# Shaping a minibinder against a cyanobacterial L,D-transpeptidase

The starting design is a 90-residue minibinder that rests its β-sheet against an L,D-transpeptidase from Cyanophyceae.

Target sequence: MARAIYTLKQSDQRWIQVDLSEQNLIAWEGNKPVYAVTISSGKRSTPTLVGTFKVQTKHRKTRMRGPGYNVPNVPHTMYYYRGYAIHGAYWHKKFGTPVSHGCVNVAPNHAKWIFEWASVGTPVIVKK

Starting design: MSYKVKLIVELEGDRVRVRADVPEEVRELAKEKGGEDGFLRVRFSFPDGDEEVRVTVMIFDDSTALLAAHTDDAEPLAEKLKDFELEVEE

All structures and binding outcomes here are computed, not measured.

Binder residues L66 and A68, on strand 5, lie along the target strand from P33 to V37. Beside them, binder F39, M58 and F60 cover a largely nonpolar patch around target I26 and W28, while binder R41 and R43 form salt bridges with target E22. Binder R15 leans on target Y35 and W113, and binder H70, in the loop after strand 5, meets target T38 and F95.

Each candidate adds one mutation to the current lead, the best design so far, and is compared with it.

## L66M

What verdict would you give L66M for binding the target?

Prediction: Unfavourable; binding goes down.

Binder L66 spans target P33, V34, Y35 and A36. Methionine gives up A36, and binder R15 loses touch with target W113. Branched leucine may fill this surface better than a slender, flexible chain. The starting design remains the current lead.

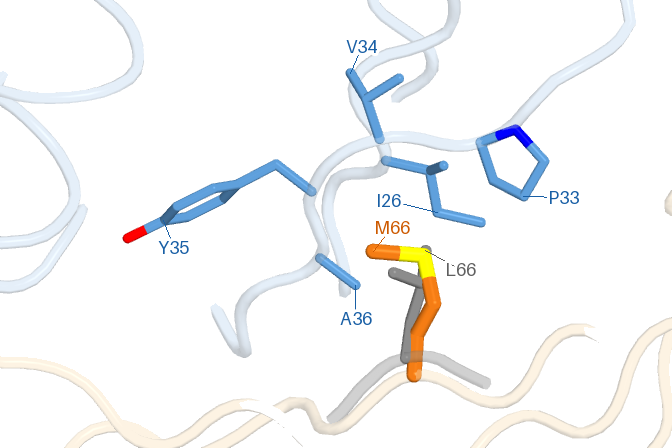
L66M, with the old side chain in gray, the new one in orange, and target I26 and P33 to A36 in blue. Throughout, dashed lines are the polar contacts of just the one model drawn; the description keeps to bonds found in a majority of the models.

## A69L

What happens to binding when the binder carries A69L?

Prediction: Binding probably deteriorates sharply.

On strand 5, alanine only grazes target T38. With leucine, the backbone here hydrogen-bonds to target H110, but neighbouring binder H70 comes off T38. The added bulk may displace the end of the strand, and alanine stays.

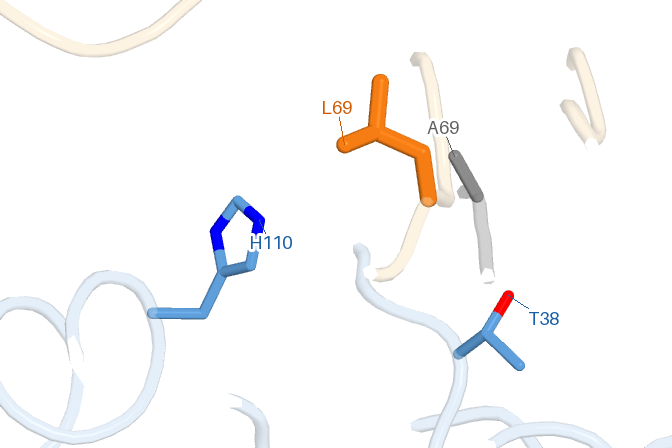
A69L beside target T38 and H110.

## H70T

What's the effect of H70T on binding?

Prediction: Strongly positive.

Histidine touches target T38 and F95, whereas threonine keeps only F95. Nearby, binder D72 gains packing against target K93. A compact side chain may let this loop settle more comfortably. H70T is carried forward in the current lead.

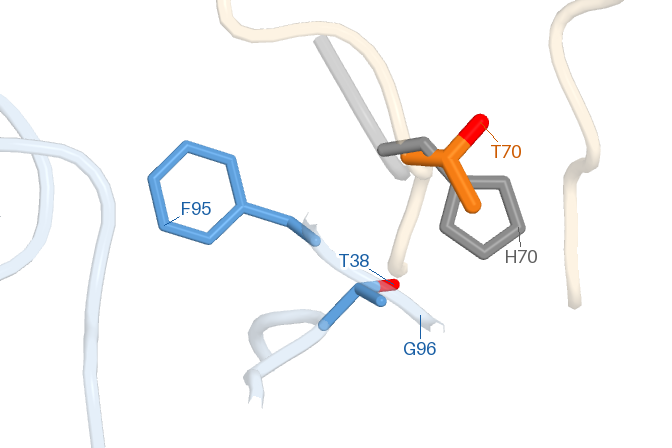
H70T with target T38, F95 and G96.

## T70L

What verdict would you give T70L?

Prediction: Very unfavourable; binding falls a long way.

Leucine loses threonine's contact with target F95 and merely brushes T38, while binder D72 stops packing against target K93. The loop seems poorly suited to a larger, wholly nonpolar residue, so threonine stays.

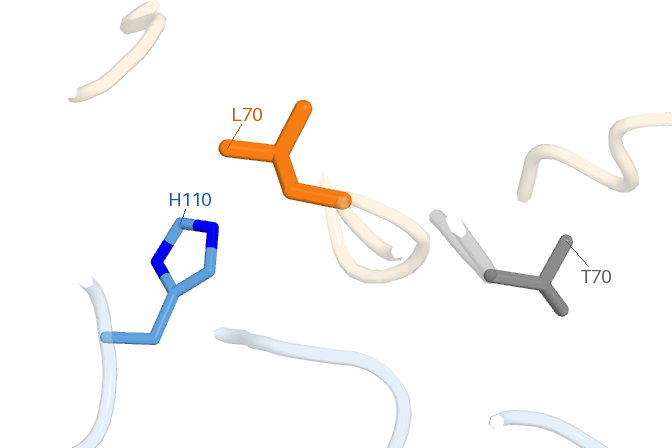
T70L near target H110, with the old binder laid onto the new pose.

## R43H

How does binding respond to R43H?

Prediction: Binding probably stays level.

On strand 3, arginine's salt bridge to target E22 gives way to a glancing contact, and binder A68 picks up target T38. Binder R41 also pairs with E22, which may make this bridge dispensable. The mutation is not kept.

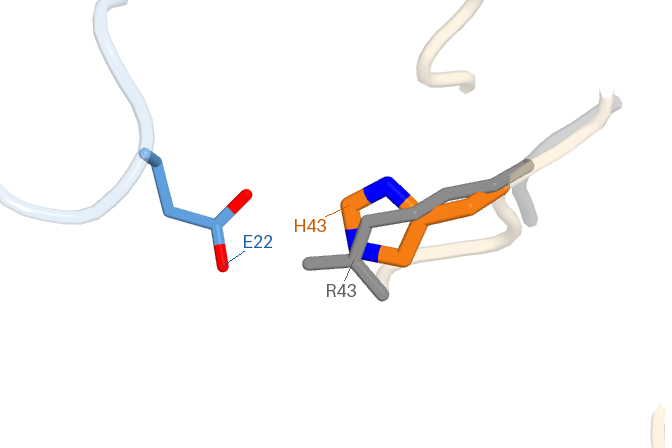
R43H opposite target E22.

## A68Y

What's the effect of A68Y on binding?

Prediction: Negative.

Tyrosine keeps alanine's contacts with target A36 and V37, reaches T38 and hydrogen-bonds to N24. However, binder M58 loses target N24, and surrounding salt bridges rearrange, some forming and others breaking. The ring may win its contacts at its neighbours' expense. Alanine is retained.

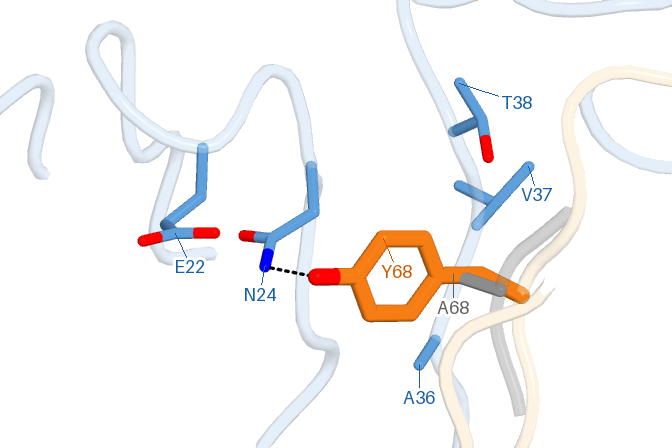
A68Y among target E22, N24, A36, V37 and T38.

## D72K

What verdict does D72K earn for binding?

Prediction: Neutral; binding is flat.

Reversing this loop residue's charge removes its salt bridge and packing with target K93, and its backbone instead hydrogen-bonds to target N109. The exchange may roughly balance out. The current lead keeps aspartate.

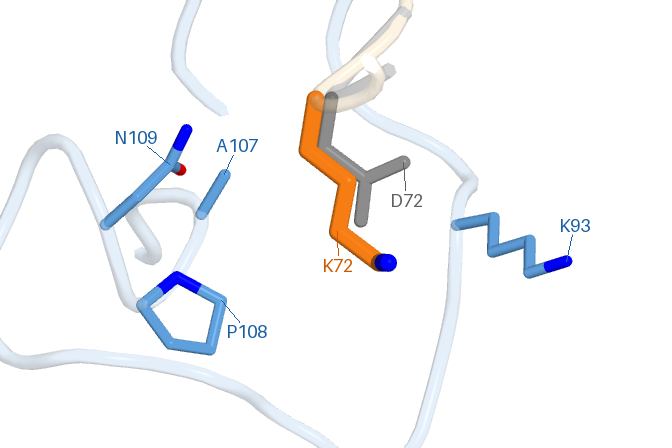
D72K with target K93, A107, P108 and N109.

## D14I

What happens to binding with D14I in place?

Prediction: Binding probably deteriorates.

Binder D14 sits in a loop against target N109 and hydrogen-bonds to it through the backbone. Isoleucine keeps the contact but loses the bond. Among other shifts, binder R15 leaves target H110 and binder D72 leaves target K93. Aspartate, which stays, may support the loop shape that the bond needs.

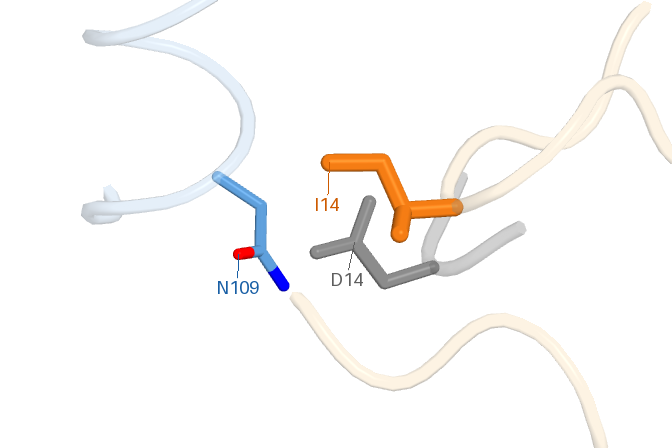
D14I next to target N109.

## D14P

What's the effect of D14P on binding?

Prediction: Negative.

Proline also loses the backbone hydrogen bond and scarcely reaches target N109, while adjacent binder R15 parts from target H110 and W113. Both proline and isoleucine restrict the backbone, which again suggests that loop geometry matters. D14 is retained.

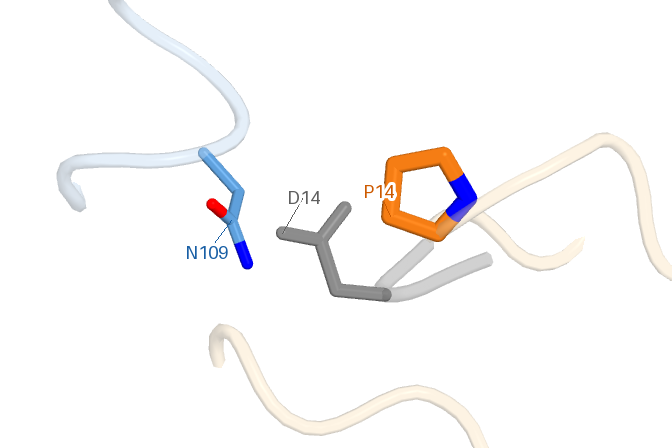
D14P next to target N109.

## T70Q

How would you judge T70Q for binding?

Prediction: Unfavourable; binding goes down.

Glutamine trades threonine's packing on target F95 for a hydrogen bond to that residue's backbone and contact with T38. Binder D72 shifts its packing from target K93 to A107. Polarity alone appears insufficient, since glutamine, like histidine and leucine, may simply be too large. Threonine stays.

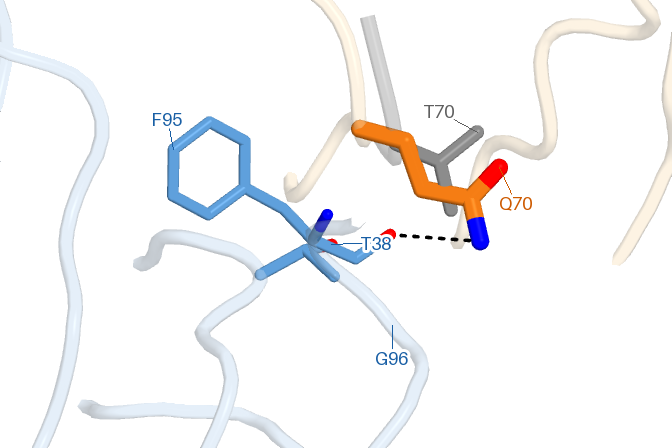
T70Q with target T38, F95 and G96.

## R15I

What happens to binding when the binder carries R15I?

Prediction: Binding probably improves.

On strand 2, arginine hydrogen-bonds to target Y35 and lies against Y35, H110 and W113. Isoleucine gives up the bond and W113, nestling against Y35, N109 and H110. Binder A68 also gains target T38, and binder D72 gains target A107. A shorter, nonpolar side chain may seat the sheet better by the target helix. R15I joins H70T in the current lead.

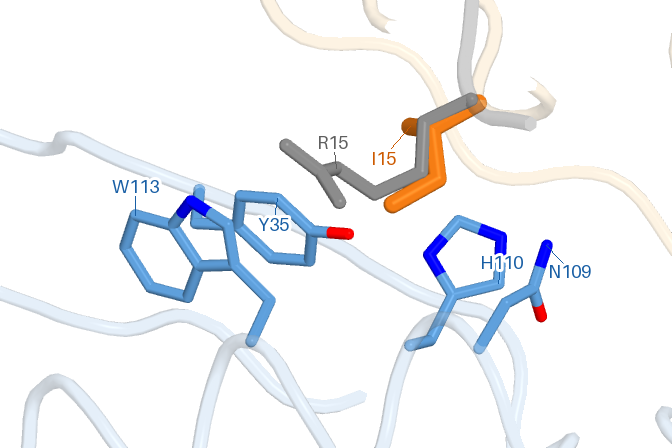
R15I among target Y35, N109, H110 and W113.

## F60L

How does F60L affect binding?

Prediction: Neutral.

On strand 4, phenylalanine covers target W28 and P33, while leucine reaches only P33. Binder F39 now touches both, which may compensate, although salt bridges to target D19 and K127 and some packing on N24 are lost. The mutation is not kept.

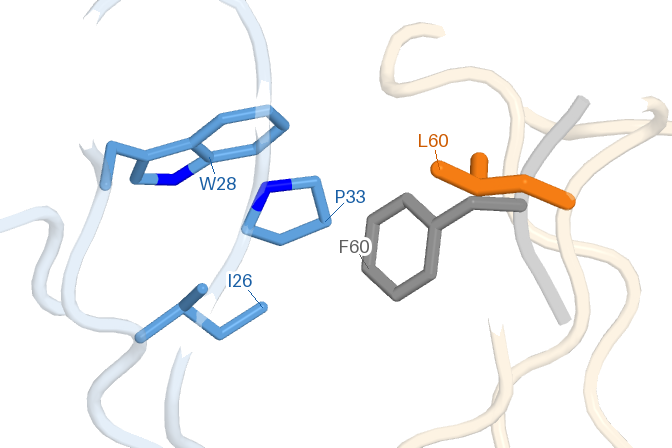
F60L against target I26, W28 and P33.

## F44L

What verdict would you give F44L?

Prediction: Neutral; binding is flat.

Neither residue at this strand 3 position makes lasting contact with the target, so the swap plausibly leaves the interface alone. The current lead is unchanged.

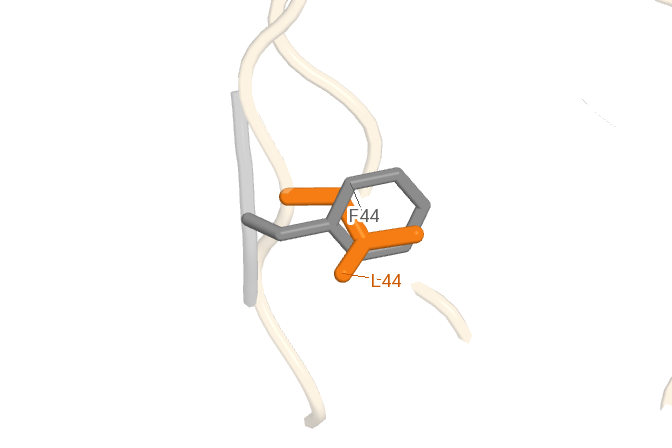
F44L, with no target residue close enough to draw.

## R41N

How does binding respond to R41N?

Prediction: Binding probably stays level.

Arginine on strand 3 forms salt bridges with target D19 and E22, whereas the shorter, uncharged asparagine hardly reaches E22. Surface salt bridges often contribute little because water competes for the charges, which may apply here. Arginine stays.

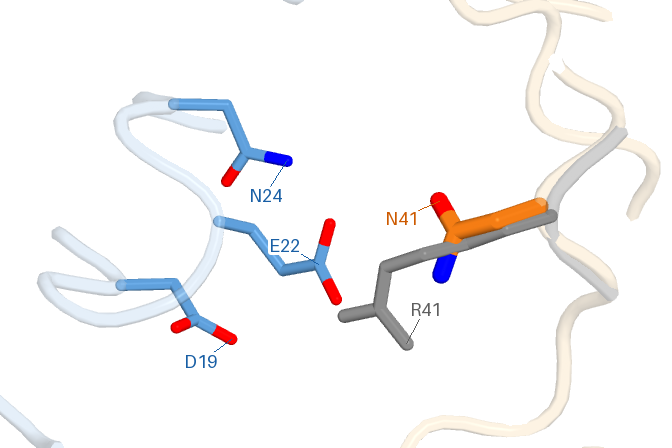
R41N facing target D19, E22 and N24.

## R43H, alongside R15I

What's the effect of R43H now that the binder has I15?

Prediction: Neutral.

Histidine again replaces the salt bridge to target E22 with a faint contact. Either binder R41 or R43 thus seems replaceable singly, though no candidate changes both. The current lead stands.

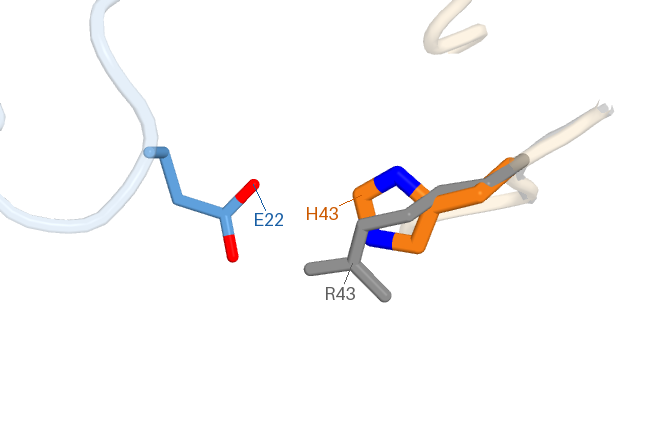
R43H beside target E22.

## T70L, alongside R15I

What verdict would you give T70L in this background?

Prediction: Very unfavourable; binding drops steeply.

This time leucine keeps target F95 and adds T38. However, binder A68 loses its packing on T38, binder A69 loses its backbone hydrogen bond to it, and binder D14 no longer packs against target N109. Leucine may be wedging the strand away from the target. Threonine stays.

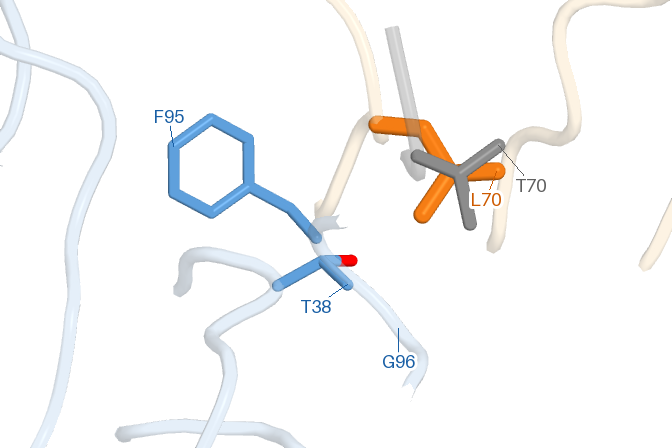
T70L with target T38, F95 and G96.

## L66I

What happens to binding with L66I in place?

Prediction: Binding probably deteriorates.

Isoleucine holds target P33 and A36 but loses V34 and Y35. Binder M58 also comes off target N24 and A36, and binder A68 off target T38. The two side chains are isomers, so the likely cause is shape, with isoleucine branching closer to the backbone. Leucine is retained.

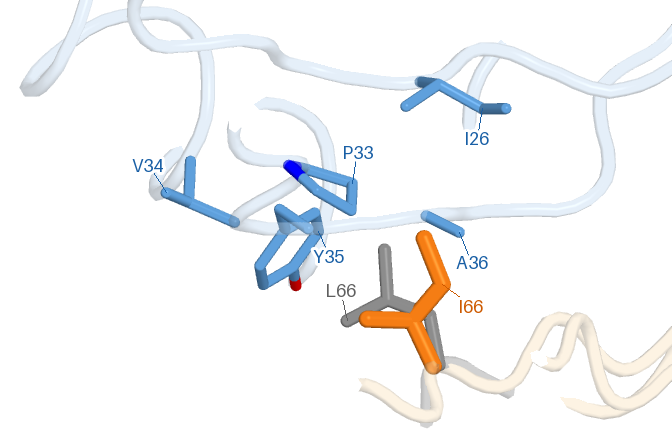
L66I over target I26 and P33 to A36.

## K31R

What's the effect of K31R on binding?

Prediction: Neutral.

This position in binder helix 1 keeps its positive charge, and neither side chain engages the target consistently. The mutation is not carried forward.

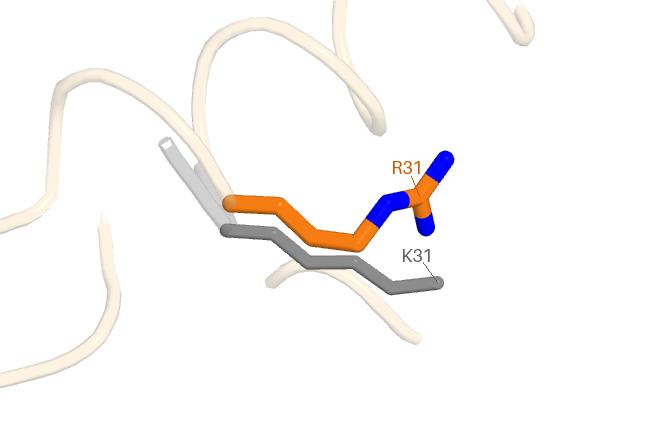
K31R, with no target residue within drawing range.

## L86V

How would you judge L86V for binding?

Prediction: Neutral; binding is flat.

On binder strand 6, neither leucine nor the smaller valine has a persistent target partner, which probably explains the indifference. Leucine stays.

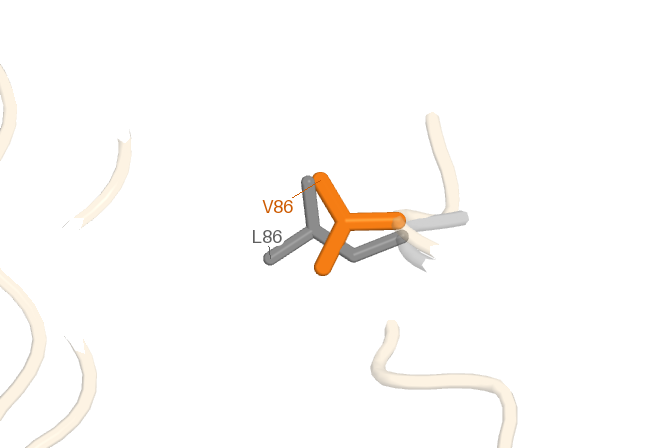
L86V, with no target residue near enough to show.

## The overall best design

The best design carries H70T and R15I. It is predicted to bind far better than the start, and its interface is modelled with confidence.

Final sequence: MSYKVKLIVELEGDIVRVRADVPEEVRELAKEKGGEDGFLRVRFSFPDGDEEVRVTVMIFDDSTALLAATTDDAEPLAEKLKDFELEVEE

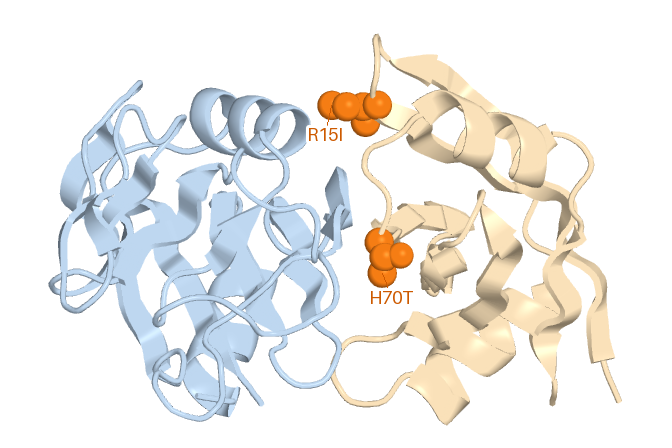
The whole final complex, with the target in pale blue, the binder in pale orange, and the side chains changed by R15I and H70T as orange spheres.

## What this target wants from a binder

The predictions favour a close fit along the target strand from P33 to T38. Binder position 66 prefers leucine to methionine or isoleucine. Alanine suits binder positions 68 and 69, where the bulky replacements tried fare worse despite new hydrogen bonds.

Beside target F95, the predictions strongly favour threonine over histidine or leucine at binder position 70, and glutamine also falls short. Against target Y35, N109 and H110, they favour nonpolar isoleucine over arginine at binder position 15. Next to it, aspartate at 14 preserves a backbone hydrogen bond that isoleucine and proline lose.

Binder F39, M58 and F60 cover the patch around target I26 and W28, with leucine tolerated at 60 and the other two positions untested. The salt bridges of binder R41, R43 and D72 appear dispensable one residue at a time, and conservative changes away from the interface make little predicted difference. Above all, the predictions argue against adding bulk at binder positions 68 to 70, where a new contact can cost neighbouring residues theirs.